# Substitutions in a minibinder against a DUF1844 protein

Target, a DUF1844 domain-containing protein from Acidobacteriota: MPPLPPATFEYLALSLRLQAEMQLGLYTGKEEGSVPPDLKGARQTIDLLGVLQEKTRGNLSLEEQRLLDNSLTELRFRYVQAAEKVNKKP

Starting binder, 91 residues: SSMEKYLDRFSDEELIGFVYFNMAPLKKILKSKGIPVDESMGPEGMVELLRKKPSLKNYQIGNVVLHLLVRYFERKGDEEKARIAREILEN

Modelled complex:
């Protein structure tokens, strides 16, 4: 039986952050023609983190809040960067 | 880089769970491409599969799984398999 991860807020938030980073193409291979970013999926994952931020307002430890806030800030910035690269390709 | 920073925050239980969680969609993609995959395959089998088919690292999920396998085997003390995973990522 495969092991189950512990049910902590940090695990949930980090898992969603890593999923969004993958969808944005931040873990592509070295070769040209790597899989293009999944911008639609990335936006959905980022929006889910936003829902978590709203629904947990006032109920997180300082470290949990920092993780969530920093993740959303970085992911939204990376989303814009990824969207710009896709739109600028000939 | 960003993934590596956050993997260091995972406990051993969180890391192994995250490895299995991400292996599942990779197995599904491999099957959809006609590559035979043992459903019960663990991290050891996965690193050997990726060693035999290194172009799989060019898929996002393949690249992610390799990063996870490096950290998993490092923490387990299996330097041979950690080295194999690192070599696939770097080549």
């Amino acid at each position: 039986m495969p092991p189950l991860p512990p049910a902590t807020f940090e695990y949930l938030a980090l898992s969603l952050r890593l999923q969004a980073e993958m969808q944005l193409g931040l873990y592509t291979g070295k070769e040209e023609g790597s899989v293009p970013p999944d911008l639609k999926g990335a936006r959905q994952t980022i929006d889910l983190l936003g829902v978590l931020q709203e629904k947990t307002r006032g109920n997180l430890s300082l470290e949990e809040q920092r993780l969530l806030d920093n993740s959303l800030t970085e992911l939204r910035f990376r989303y814009v960067q990824a969207a710009e690269k896709v739109n600028k390709k000939p | 880089s960003s993934m590596e920073k956050y993997l260091d925050r995972f406990s051993d239980e969180e890391l192994i769970g995250f490895v299995y969680f991400n292996m599942a969609p990779l197995k599904k993609i491999l099957k959809s491409k006609g590559i035979p995959v043992d459903e019960s395959m663990g991290p050891e089998g996965m690193v050997e599969l990726l060693r035999k088919k290194p172009s799989l690292k060019n898929y996002q999920i393949g690249n992610v799984v390799l990063h996870l396998l490096v950290r998993y085997f490092e923490r387990k003390g299996d330097e041979e398999k950690a080295r194999i995973a690192r070599e696939i990522l770097e080549n």

The target's site combines a helical surface, including Tyr11, Leu14, Ser15, Leu18 and Met22, with a proline-rich N-terminus and a loop from Gly25 to Lys30. All structures and binding effects here are computed, and none is measured. Each variant is built on the running best and compared with it.

## Phe21→Gln

Phe21, in the binder's second helix, has no defined contacts because the starting design lacks a reliable pose. What does glutamine do here?

Prediction: A large gain. The binder settles into place, with Gln21 packing on target Tyr11 and hydrogen-bonding to Tyr11 and Ser15. Its amide probably satisfies hydroxyl groups that phenylalanine cannot. This becomes the running best.

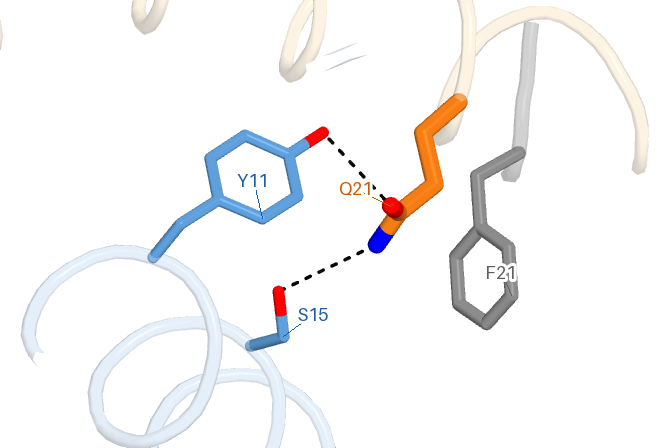
Phe21→Gln beside target Tyr11 and Ser15, with the old side chain gray, the new one orange and target residues blue. In every panel, a dashed line is a polar contact in that particular model; only those that persist from model to model count as bonds in the text.

## Tyr20→Glu

Neighboring binder Tyr20 rests on target Pro2 and Pro3. How does glutamate compare?

Prediction: Binding is expected to be much weaker, and no reliable pose remains. Proline rings pair well with aromatic faces and likely offer a carboxylate little.

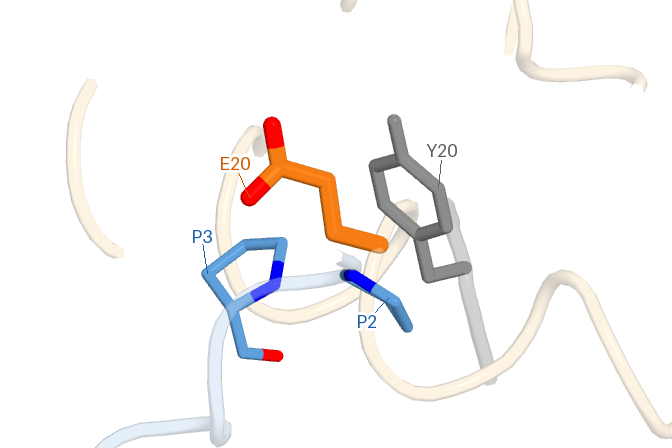
Tyr20→Glu overlaid on the earlier pose, with target Pro2 and Pro3.

## Glu14→Asp

Binder Glu14 packs on target Pro6 and Tyr11, hydrogen-bonds to Thr8 and lies near the like-charged Glu10. What follows from shortening it by one carbon?

Prediction: The effect is negative. Asp14 keeps only the Pro6 contact, and binder Gly17 loses its backbone hydrogen bond to target Tyr11. Reaching Thr8 and Tyr11 seems to matter more than escaping Glu10.

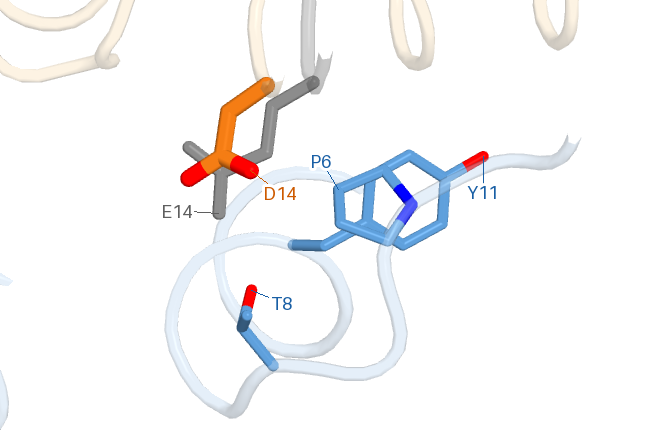
Glu14→Asp with target Pro6, Thr8 and Tyr11.

## Tyr20→Ser/Gln21→Met

Binder Tyr20 covers target Pro2 and Pro3, while Gln21 bonds to target Tyr11 and Ser15. What if they become serine and methionine?

Prediction: A large loss, with the binder's placement uncertain. An aromatic ring and a hydrogen-bonding amide disappear together, so this variant cannot apportion the effect.

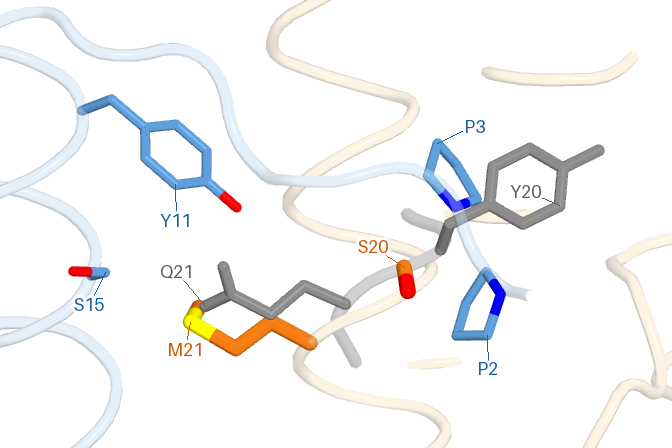
Tyr20→Ser/Gln21→Met with target Pro2, Pro3, Tyr11 and Ser15.

## Phe18→Arg

Binder Phe18 lies against target Tyr11, Leu14, Ser15 and Leu18, and its backbone bonds to Tyr11. How does arginine fare there?

Prediction: It is expected to hurt greatly, leaving no dependable pose. Burying a charge in this mostly nonpolar patch is probably costly.

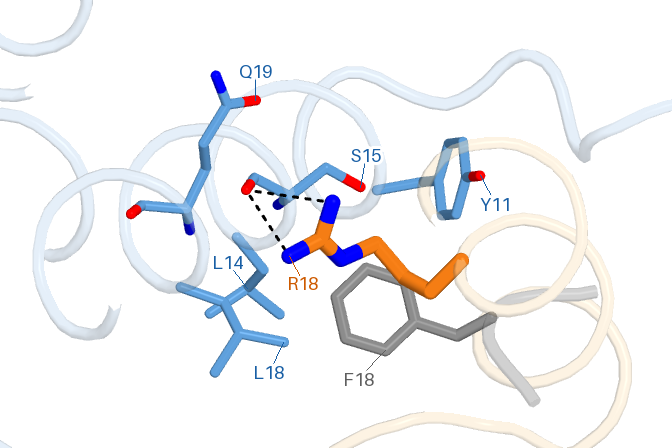
Phe18→Arg with target Tyr11, Leu14, Ser15, Leu18 and Gln19.

## Phe10→Trp

From a binder loop, Phe10 contacts target Glu10, Tyr11 and Leu14. What does a larger ring system do?

Prediction: The variant binds far worse. Trp10 retains Tyr11 and Leu14 but loses Glu10. Binder Tyr6 shifts from target Glu21 to Leu67, and Gly17 loses its bond to target Tyr11, suggesting that the bulk unsettles the surrounding fit.

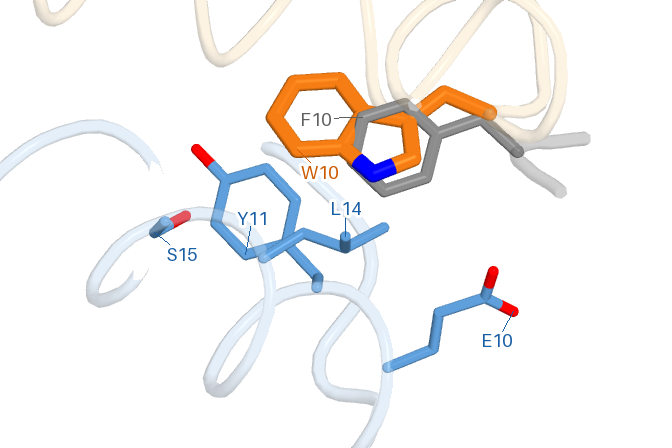
Phe10→Trp with target Glu10, Tyr11, Leu14 and Ser15.

## Tyr20→Ile

What happens when binder Tyr20, lying on target Pro2 and Pro3, becomes a branched hydrocarbon?

Prediction: Binding weakens. Ile20 only grazes Pro2, and binder Gln21 loses its bond to target Ser15, although the first helix gains some leucine contacts. Isoleucine apparently lacks the reach and flat face to cover the prolines.

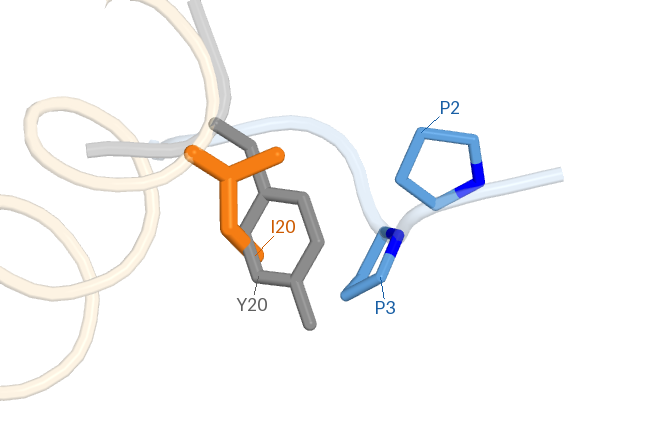
Tyr20→Ile with target Pro2 and Pro3.

## Tyr20→Ser

What does serine alone do in place of binder Tyr20's ring on target Pro2 and Pro3?

Prediction: The effect is strongly negative, and the pose becomes unreliable. Serine is probably too small and polar to pack there. It suffices to produce a loss like that of Tyr20→Ser/Gln21→Met, leaving methionine's own effect unknown.

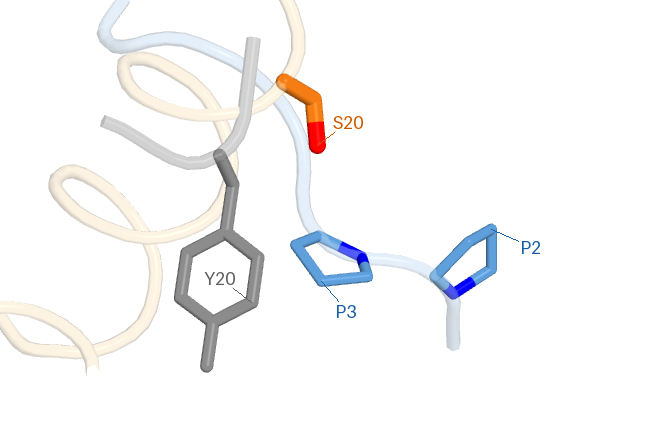
Tyr20→Ser with target Pro2 and Pro3.

## Asn58→Arg

Asn58, in the binder's fourth helix, brushes target Lys30 and Glu31. What does a long, positive side chain bring?

Prediction: A large loss, with no settled pose. Repulsion from Lys30 is possible, but Glu31 could attract arginine, so these faint contacts do not explain the result.

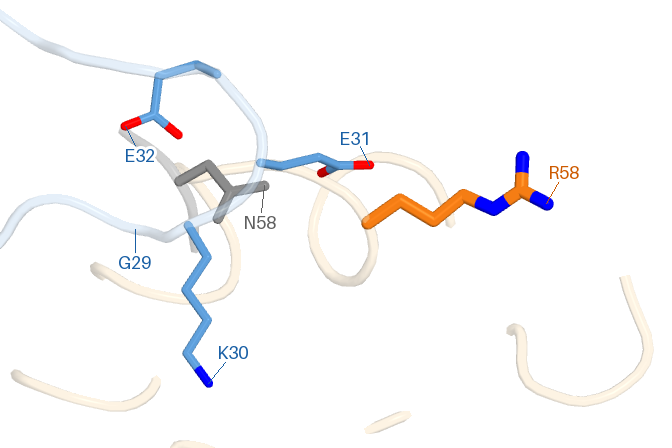
Asn58→Arg overlaid on the earlier pose, with target Gly29, Lys30, Glu31 and Glu32.

## Ile16→Val/Phe18→Leu

Binder Ile16 lightly contacts target Pro3, and Phe18 sits on target Tyr11, Leu14, Ser15 and Leu18. What if both shrink but stay nonpolar?

Prediction: The pair is expected to weaken binding sharply, and the binder has no clear placement. Phe18 has more contacts to lose, but neither substitution is isolated.

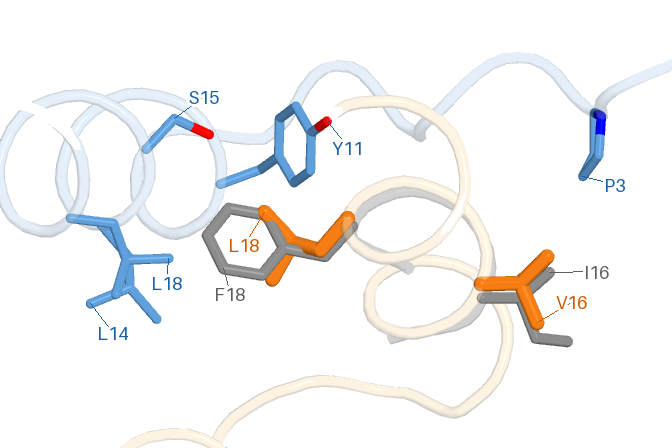
Ile16→Val/Phe18→Leu with target Pro3, Tyr11, Leu14, Ser15 and Leu18.

## His67→Arg

His67, in the binder's fifth helix, makes no consistent target contact. What does arginine change?

Prediction: Binding strengthens. Arg67 packs on target Tyr27, plausibly because its long chain brings a flat, positive group within reach of the aromatic ring. This becomes the running best.

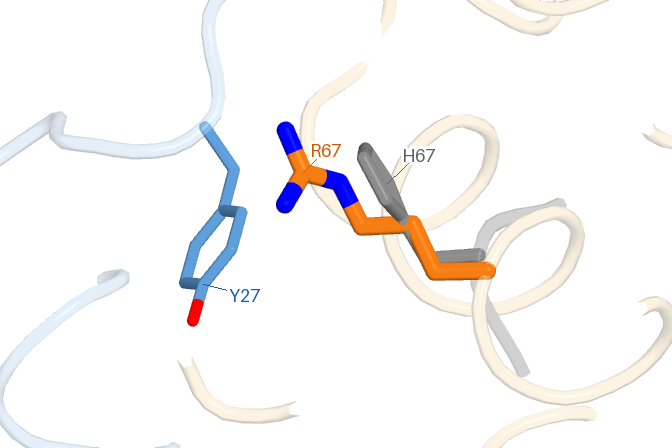
His67→Arg with target Tyr27.

## Gly17→Tyr

Binder Gly17 hydrogen-bonds through its backbone to target Tyr11. What comes of adding an aromatic side chain?

Prediction: A loss. Tyr17 packs on target Pro2, Leu4 and Pro5, but the backbone bonds from binder positions 17 and 18 to Tyr11 both vanish. Glycine probably permits a close approach worth more than the added packing.

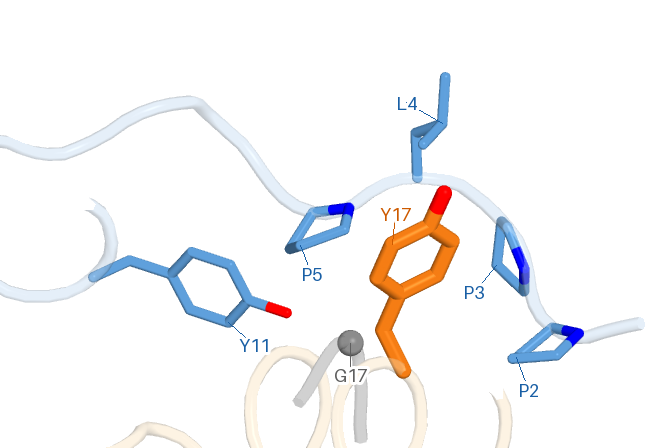
Gly17→Tyr with target Pro2, Pro3, Leu4, Pro5 and Tyr11.

## Gln21→Glu

Binder Gln21 packs on target Tyr11 and bonds to both Tyr11 and Ser15. How does its charged counterpart compare?

Prediction: Binding is essentially unchanged. Glu21 keeps both interactions with Tyr11 but not the Ser15 bond, suggesting that Tyr11 is the more important partner. The running best retains glutamine.

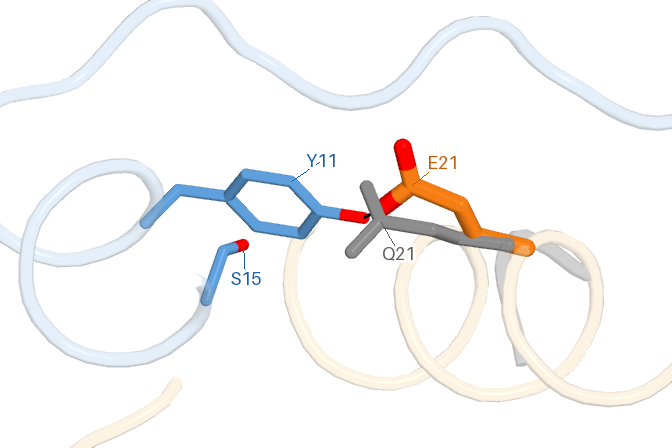
Gln21→Glu with target Tyr11 and Ser15.

## Met3→Phe/Asn63→Gln

Met3, in the binder's first helix, contacts target Leu18, while Asn63, in the fifth, skims target Tyr27 and Gly29. What if both grow?

Prediction: The effect is positive. Phe3 spans target Leu14, Leu18 and Tyr27, and Gln63 packs on Tyr27 and Gly29. Fuller coverage likely helps, though either substitution could be responsible. Both enter the running best.

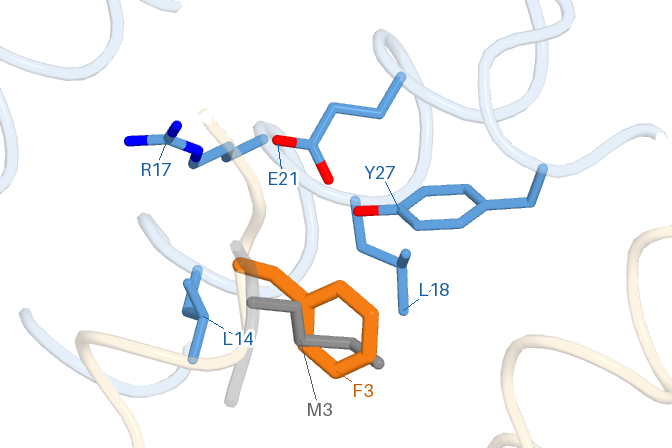
Met3→Phe with target Leu14, Arg17, Leu18, Glu21 and Tyr27.

## Phe3→Trp

Binder Phe3 now touches target Leu14, Leu18 and Tyr27. How does tryptophan fit this space?

Prediction: The variant binds worse. Trp3 gains packing on target Arg17 and a hydrogen bond to Tyr27 but gives up Leu14. Binder Val64 also leaves target Leu18, and Asn91 loses its backbone bond to target Lys30. The larger ring may push neighboring contacts apart.

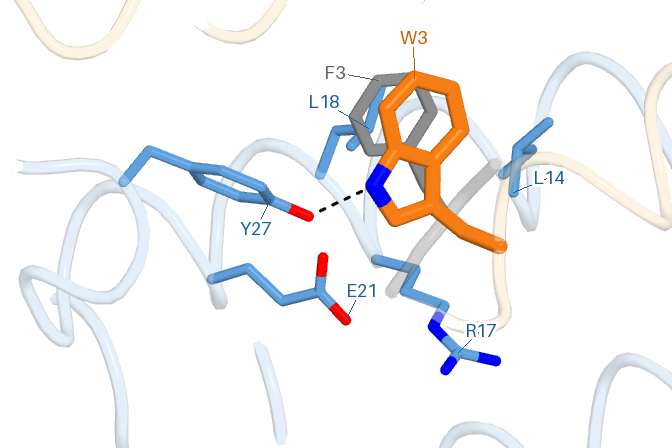
Phe3→Trp with target Leu14, Arg17, Leu18, Glu21 and Tyr27.

## Gln60→Ile

Binder Gln60 packs on target Met22, Gly25 and Tyr27 and hydrogen-bonds to the backbone of Met22, Leu26 and Tyr27. What does a nonpolar replacement do?

Prediction: It is expected to hurt severely, leaving no trustworthy pose. Isoleucine's side chain cannot form those bonds, which probably anchor the target's loop.

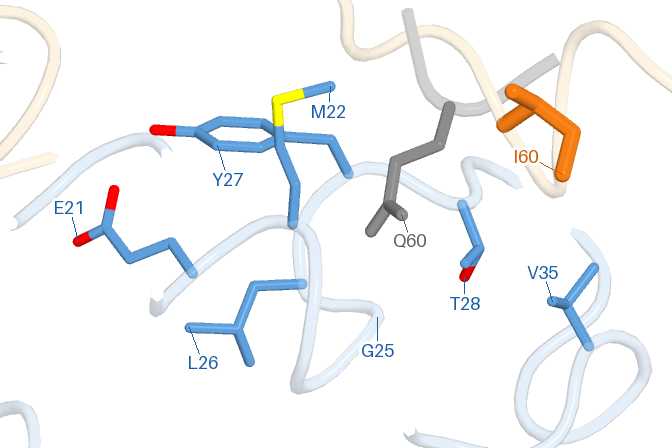
Gln60→Ile with target Glu21, Met22, Gly25, Leu26, Tyr27, Thr28 and Val35.

## Phe21→Gln/His67→Arg/Met3→Phe/Asn63→Gln

The overall best carries these four substitutions. It has a well-defined modelled interface and is predicted to bind far better than the starting design.

Final binder: SSFEKYLDRFSDEELIGFVYQNMAPLKKILKSKGIPVDESMGPEGMVELLRKKPSLKNYQIGQVVLRLLVRYFERKGDEEKARIAREILEN

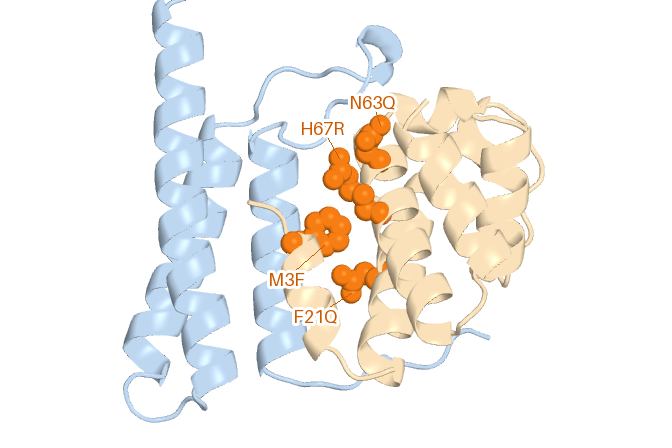
The final complex, with the target pale blue, the binder pale orange and side chains that differ from the start as orange spheres.

## What this target wants from a binder

Around target Tyr11, the predictions favor a close-fitting second helix: glycine at binder position 17, glutamate's reach at 14, and a hydrogen-bonding glutamine or glutamate at 21. They favor phenylalanines at binder positions 3, 10 and 18 over the patch around target Leu14, and tyrosine at 20 against the N-terminal prolines.

At the target's Tyr27 loop, they favor binder Gln60 for backbone hydrogen bonds and Arg67 for packing. Gln63 fits here too, though its benefit is seen only together with Phe3.

The predictions argue against tryptophan at binder positions 3 and 10, bulk at 17, arginine at 18 or 58, a shorter acid at 14, loss of the ring at 20, and nonpolar replacements for the hydrogen-bonding side chains at 21 and 60. Added contacts appear useful when they leave the existing fit intact.